# Substitutions in a minibinder against Bacillus phospholipase C

The starting design was a 75-residue, three-helix minibinder modelled against phospholipase C from Bacillus. All structures and binding effects described here were computed, and none was measured.

Target sequence: MKNAFFYLGLSLHYLGDVNQPMHAANFTNISYPFGFHSKYENFVDTVKDNYRVTDGNGYWNWQSVNPEDWVHASAIAAKTDFPSIVNSKTKGWFMKAAVSQDSADKWRTEVTPVTGKRLIEAQRITAGYIHLWFDTYVNHQ

Starting design: QNPRLYSLIAAVKKVLRRTDLSPKSKALLRRILRKLRMIEGEDPKGRMEIMEEVMPVMKELHAEMQKEAAEAAAQ

A model of the two together, with the target as the first chain:
Amino acid sequence: MKNAFFYLGLSLHYLGDVNQPMHAANFTNISYPFGFHSKYENFVDTVKDNYRVTDGNGYWNWQSVNPEDWVHASAIAAKTDFPSIVNSKTKGWFMKAAVSQDSADKWRTEVTPVTGKRLIEAQRITAGYIHLWFDTYVNHQ
Amino acid sequence: QNPRLYSLIAAVKKVLRRTDLSPKSKALLRRILRKLRMIEGEDPKGRMEIMEEVMPVMKELHAEMQKEAAEAAAQ
């Protein structure tokens, strides 16, 4: 049981990282423009409660019960969504946000829909993984 | 407005403290920092004009730093 909890913790951490588009695309805080990664994550913290998943739809609604397939699909989706968060338009607005509240509002507004989508997917894959873990190690199903 | 400017200035200063920067990258960073410090003395139009001047220099800096990293990795 102790080792099973340890591996669950590592798996949940890994699932969170693959759903964050900047992590999936290796876009760091020193990539152009400096600080965008960190400020994006701060912004996500301010809106994440708007995207709480409260229904019972975890990843068991997918065609596969293999978590490697879930991780792979999530990583592909996050990489596909990366240009909706980091592109010439949002980078320009982020730089101008140093002197313009309007520019700060514009990049945040632009990235909000895809951010909400990624937050919902991260919760659904996490719920699916927790469900699978209980079936495997507690319920012996 | 000013917290985001100061955050950018702090980030540039932090990168400038690195010991693995080429003279060209350091010169670009110092040029960026000098321009950013002029912003407080400007009206909103002048502030935007300075930021528009900084953006291509920042892109050039990033390209230079990536070239340096690639050259170091090839050694």

Helix 3 of the binder lay across a target loop (S31, Y32, F34) and a target helix (M95, K96, A98, V99). From helix 1, binder R4 hydrogen-bonded to target Q101 and the A97 backbone, while binder V15 met target F34. Helix 2 contributed I39, against target V99. Each mutant was made from and compared with the parent sequence, meaning the best design up to that point. All substitutions were in the binder.

## 1. M58->H

M58, in helix 3, rested against target Y32, F34 and M95. Its replacement was predicted to be damaging, and the parent sequence was kept. Histidine retained those partners, reached target P33 and hydrogen-bonded to the F34 backbone. These gains probably did not repay the cost of placing a rigid, polar ring among hydrophobic side chains.

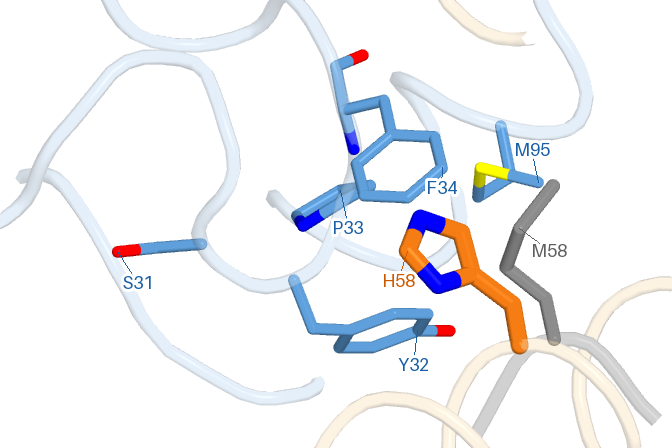
M58->H near target Y32, P33, F34 and M95, with the old side chain in gray, the new one in orange and target residues in blue. These views use one predicted model apiece and draw its polar contacts as dashes; the text follows the consensus of the predictions, so the two can differ.

## 2. L8->E

L8, in helix 1, only grazed target M95 and A98. The modelled interface deteriorated sharply with glutamate, and the mutant was discarded. No reliable binding arrangement emerged. Although the leucine made little contact, a carboxylate beside these nonpolar residues would probably lose water without gaining a partner.

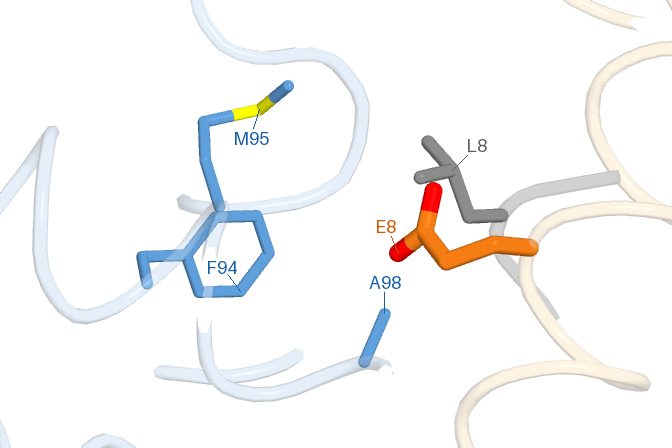
L8->E beside target F94, M95 and A98.

## 3. R47->Q, M55->I and L61->H

These helix 3 residues all touched the target: R47 at V99, M55 at M95 and K96, and L61 at F34. The combination was predicted to be severely damaging and was dropped. The binder could not be placed with confidence. Shortening, branching or adding polarity could each have disturbed nonpolar contacts, but the effects could not be separated.

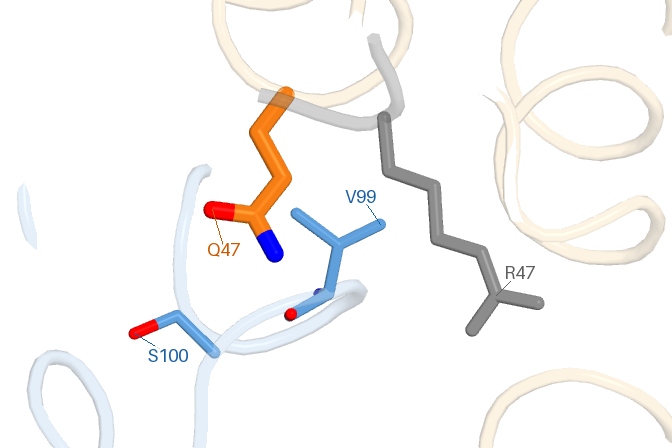
R47->Q near target V99 and S100, with the mutant laid onto the parent's pose.

## 4. R4->F, M51->W and H62->E

Besides its hydrogen bonds, R4 lay against target A97, Q101 and A104, near the like charge of R108. M51 touched target M95, A98 and V99, and H62 met target S31 and Y32. The modelled interface deteriorated greatly, so the parent sequence stood. The mutant had no dependable pose. Phenylalanine cannot make arginine's side-chain hydrogen bonds, tryptophan may have been too bulky, and glutamate lacks a ring, but no single cause was established.

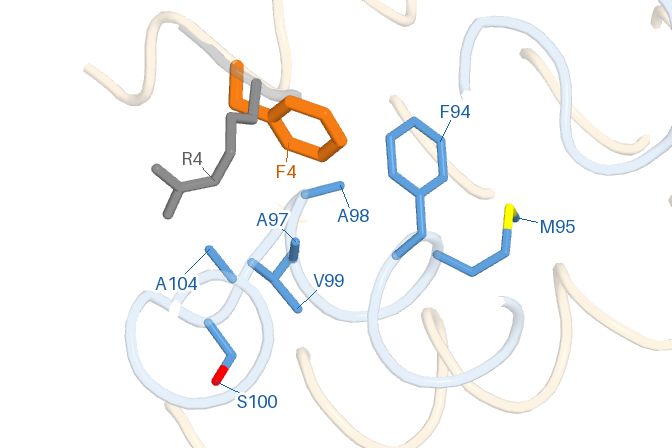
R4->F near target A97, A98 and A104, with the mutant superimposed on the parent's pose.

## 5. M48->K

M48, in helix 3, leaned on target K96 and V99. Lysine here was predicted to be highly damaging and was not retained. The model gave no trustworthy complex. The substitution probably weakened a hydrophobic contact with V99 while bringing a positive charge close to that of K96.

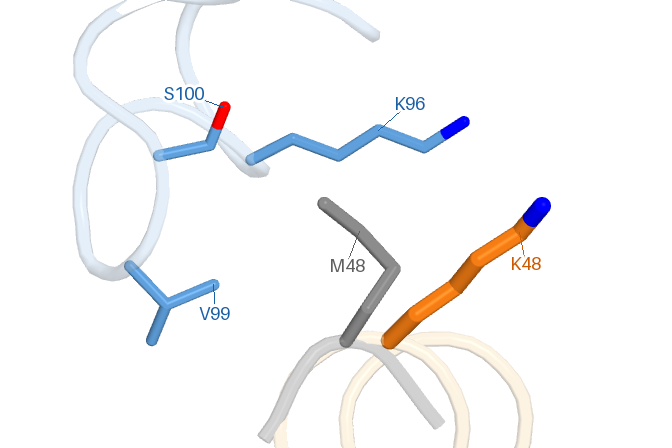
M48->K near target K96, V99 and S100, overlaid on the parent's pose.

## 6. V12->T and K59->Q

V12, in helix 1, had no consistent target contact, whereas K59, in helix 3, touched target Y32. The pair was predicted to be advantageous and became part of the parent sequence. T12 now met target F34, and Q59 stayed against Y32. Binder L8 and A11 settled against target M95 and F34, respectively, and binder R4 was no longer close to target R108. Helix 1 seemed better seated, although neither substitution could be credited alone.

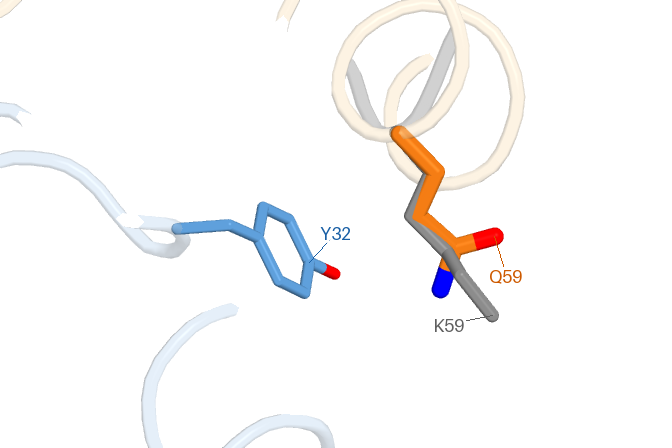
K59->Q beside target Y32.

## 7. A11->D

A11, in helix 1, lay against target F34. With aspartate the modelled interface improved, and the substitution was carried forward. D11 only brushed target F34, G35 and K39, and binder L8 lost its firm contact with target M95. Closer packing therefore did not explain the gain, but attraction between the new carboxylate and target K39 may have.

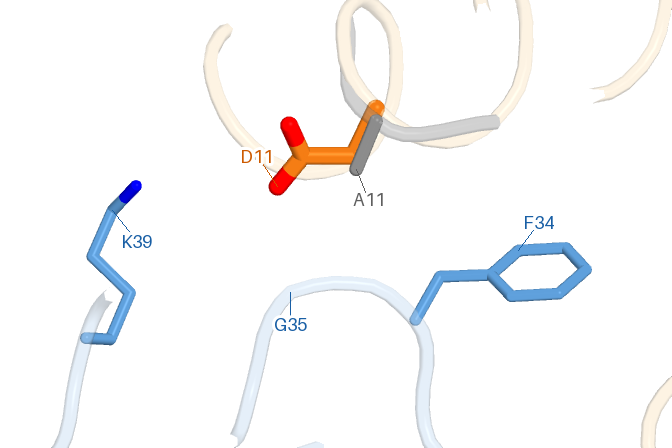
A11->D with target F34, G35 and K39.

## 8. L8->Q

In the parent sequence, L8 made only glancing contact with target F34, M95 and A98. Glutamine was predicted to be tolerated, with no clear gain, so leucine stayed. Q8 rested against target M95 and A98. Binder D11 gained contact with target F34 and G35, and binder M65 with F34, while binder H62 lost a hydrogen bond to the target I30 backbone. Since glutamine resembles glutamate in size, the earlier damage from L8->E probably came from charge.

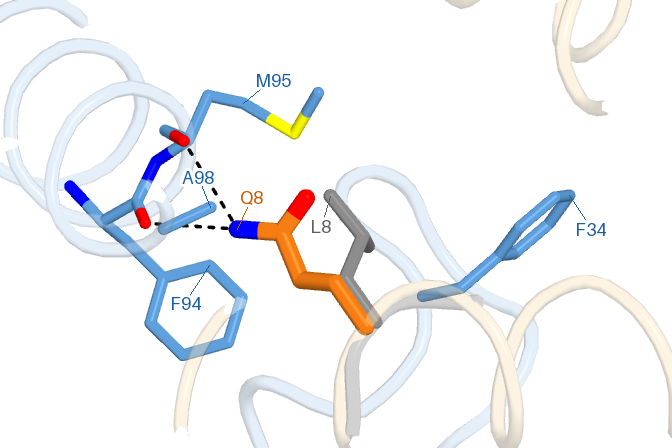
L8->Q among target F34, F94, M95 and A98.

## 9. M48->E

M48 still sat against target K96 and V99. The modelled interface deteriorated with glutamate, and methionine was kept. E48 scarcely reached V99 and formed no salt bridge with K96. Both charges had now been unfavorable here, the negative one less so, suggesting that the position chiefly needed methionine's nonpolar contact.

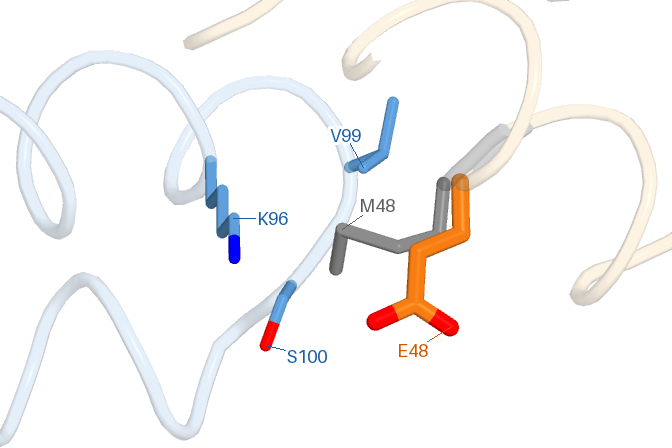
M48->E near target K96, V99 and S100.

## 10. T12->V and Q59->E

T12 touched target F34, and Q59 touched target Y32. This mutant, which restored the original valine and made position 59 acidic, was predicted to be damaging and was set aside. Both new residues kept the same partners, but binder L5 lost contact with target A98. The contacts did not show whether losing the threonine hydroxyl or adding the charge mattered more.

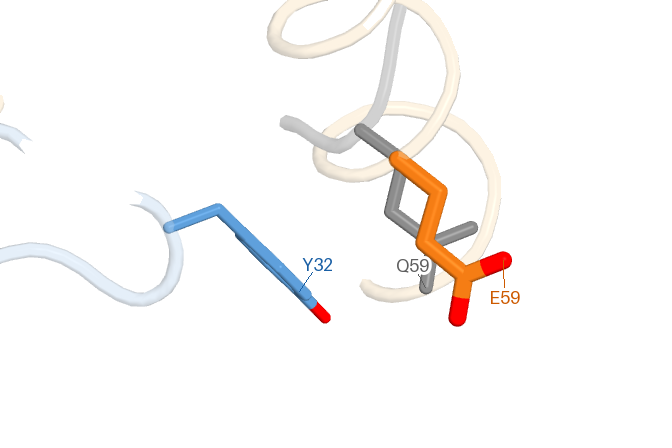
Q59->E beside target Y32.

## 11. S7->W

S7, in helix 1, hydrogen-bonded to target K39. Tryptophan was predicted to be damaging, leaving the parent sequence unchanged. The indole lay against K39, but the hydrogen bond was gone. A small hydroxyl apparently suited the lysine's charged tip better than a large aromatic surface did.

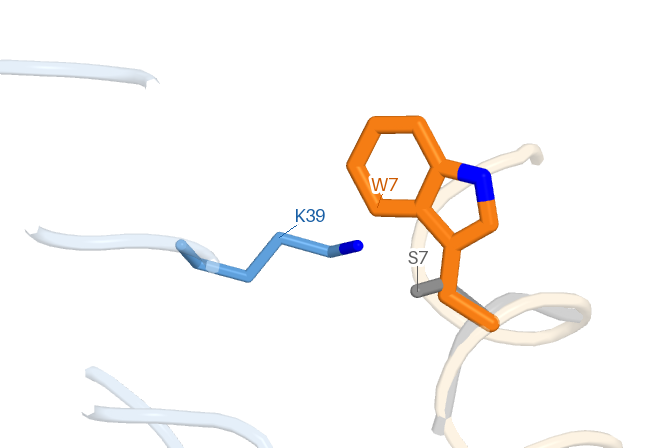
S7->W beside target K39.

## 12. L8->P and L61->R

L8 lightly touched target F34, M95 and A98, while L61 pressed against F34 from helix 3. The modelled interface deteriorated severely, and neither substitution was kept. No credible pose was obtained. Proline may have distorted helix 1, and arginine brought charge to a hydrophobic contact. Either could have been responsible.

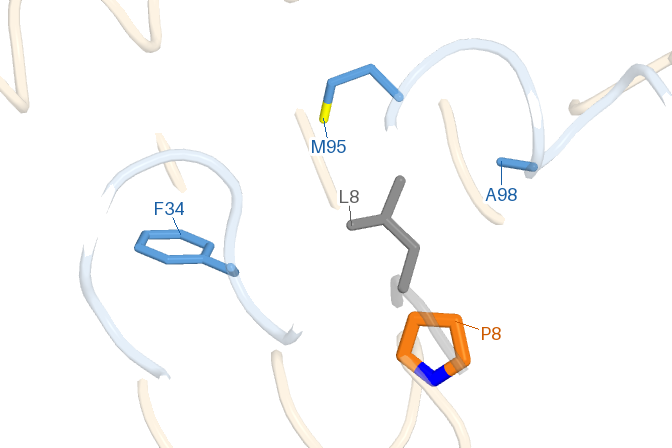
L8->P near target F34, M95 and A98, with the mutant placed on the parent's pose.

## 13. S25->A and L29->I

Both positions were in helix 2, where S25 had no steady target partner and L29 touched target F34. The pair was predicted to be tolerated but offered no clear advantage and was not adopted. Neither new residue held a target contact, and binder H62 lost its hydrogen bond to the target I30 backbone. That bond and the L29 contact appeared to contribute little.

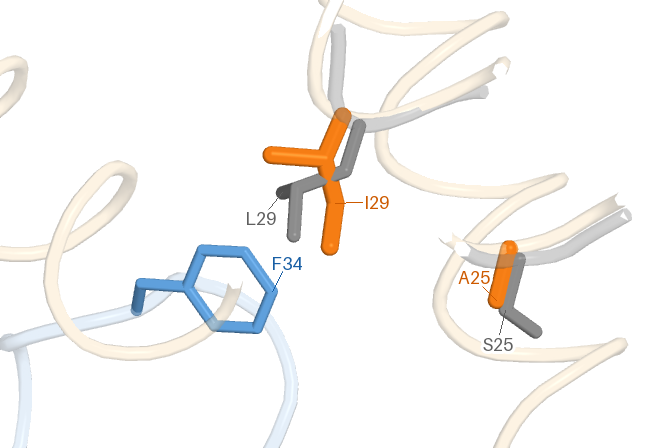
L29->I and S25->A, shown with target F34.

## 14. R18->Y and M48->F

R18, in helix 1, skimmed target I30, and M48 contacted target K96 and V99. Together the aromatic replacements were predicted to be strongly damaging, and the parent sequence remained. The binder's placement became uncertain. A rigid phenyl ring may not have fitted where flexible methionine did, but R18->Y could also have been the cause.

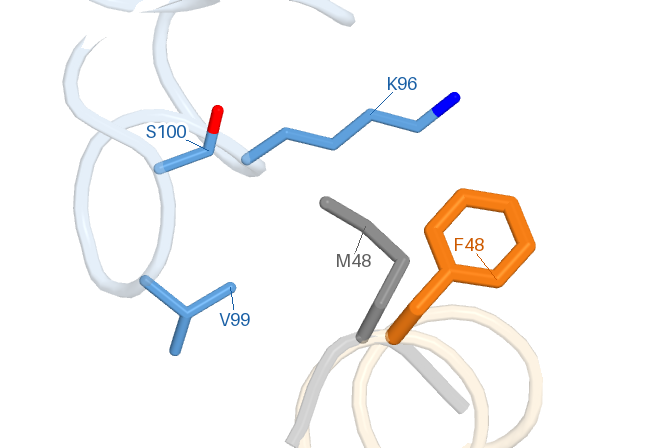
M48->F near target K96, V99 and S100, superimposed on the parent's pose.

## 15. S25->A, I32->V and H62->Y

Binder S25 and I32, in helix 2, made no lasting target contacts. H62 hydrogen-bonded to the backbone of target I30, S31 and Y32 and lay against S31, Y32 and F34. The modelled interface improved, and this mutant became the parent sequence.

Y62 rested on target S31 and Y32 without those hydrogen bonds, while A25 and V32 still had no steady target partner. In helix 1, L8 gained contact with target M95, D11 with G35, and V15 with I30. Tyrosine may have suited the loop better, or the helix 2 substitutions may have adjusted the bundle; their contributions were not isolated.

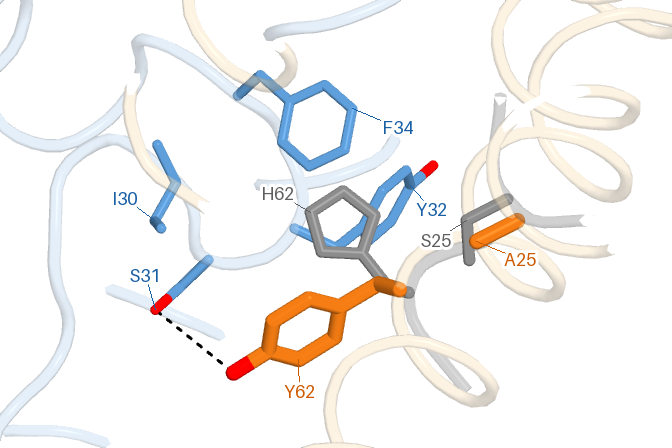
H62->Y and S25->A, shown with target I30, S31, Y32 and F34.

## 16. L29->I and E40->P

Neither L29 nor E40, both in helix 2, consistently touched the target in this parent sequence. The pair was predicted to be very damaging and was rejected. The new residues made no steady contact either. Binder L5 gained a backbone hydrogen bond with target A98, but binder V15 lost contact with target I30, and Q59 lost a hydrogen bond to target Y32. Because L29->I had been tolerated in mutant 13, distortion of the helix by proline was the likelier cause.

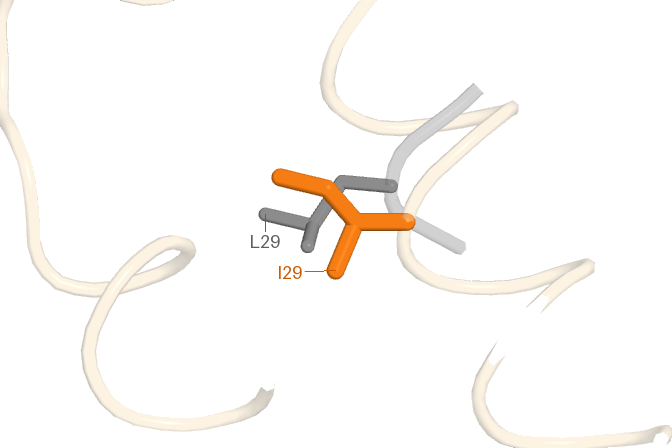
L29->I, with no target residue close enough to be drawn.

## 17. P3->A, E42->Q and E68->D

P3 in helix 1, E42 in a loop and E68 in helix 3 all lacked stable target contacts. The substitutions were predicted to be tolerated, with essentially no change, and the parent sequence was retained. None of the new residues engaged the target. Binder R4 and L8 gained contact with target A98, while binder L5 lost it and V15 lost target I30. These shifts apparently balanced out.

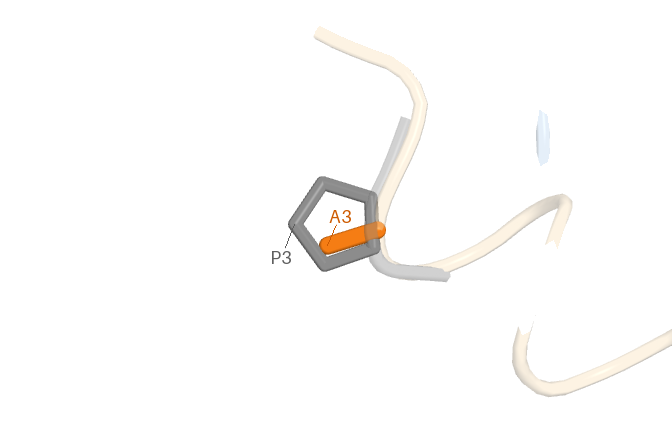
P3->A, with no target residue near enough to appear.

## The final design and what the target favors

The best design was mutant 15, which carried A11->D, V12->T, S25->A, I32->V, K59->Q and H62->Y. Its modelled interface was confidently placed and greatly improved over the start.

Final design: QNPRLYSLIADTKKVLRRTDLSPKAKALLRRVLRKLRMIEGEDPKGRMEIMEEVMPVMQELYAEMQKEAAEAAAQ

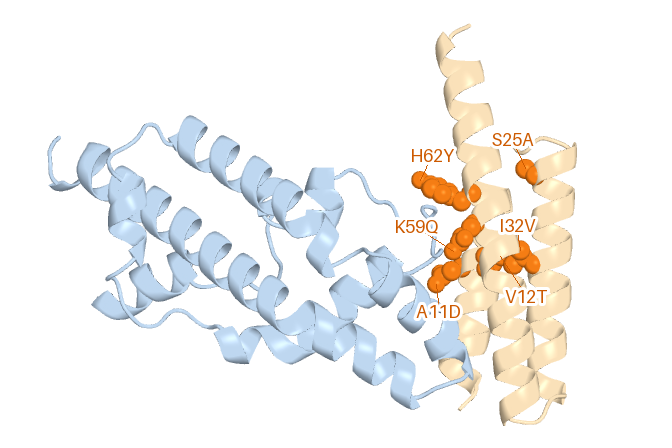
The final complex, with the target in pale blue, the binder in pale orange and side chains that differ from the start as orange spheres.

The predictions favored hydrophobic coverage of two target patches. Binder M48, M51 and M55 lay along the target helix at M95, K96 and V99, supported by L5, L8, I39 and R47. Binder T12, V15, M58, L61 and M65 surrounded target F34, with Q59 and Y62 against target Y32. Single substitutions supported flexible, nonpolar methionine at 48 and 58 and an uncharged residue at 8. The other preferences here rested on combined substitutions or contacts alone.

Around these patches, the predictions favored polar side chains with specific partners. Target K39 took a hydrogen bond with binder S7 and a salt bridge with D11, and single substitutions supported both choices. Binder E52 formed a salt bridge with target K96, Q59 hydrogen-bonded to target Y32, and R4 hydrogen-bonded to target Q101 and the A97 backbone.

The predictions argued against either charge at binder position 48, glutamate at 8, histidine at 58 and tryptophan at 7. Less directly, they disfavored polar replacements for L61 and new prolines in the helices, even away from the target.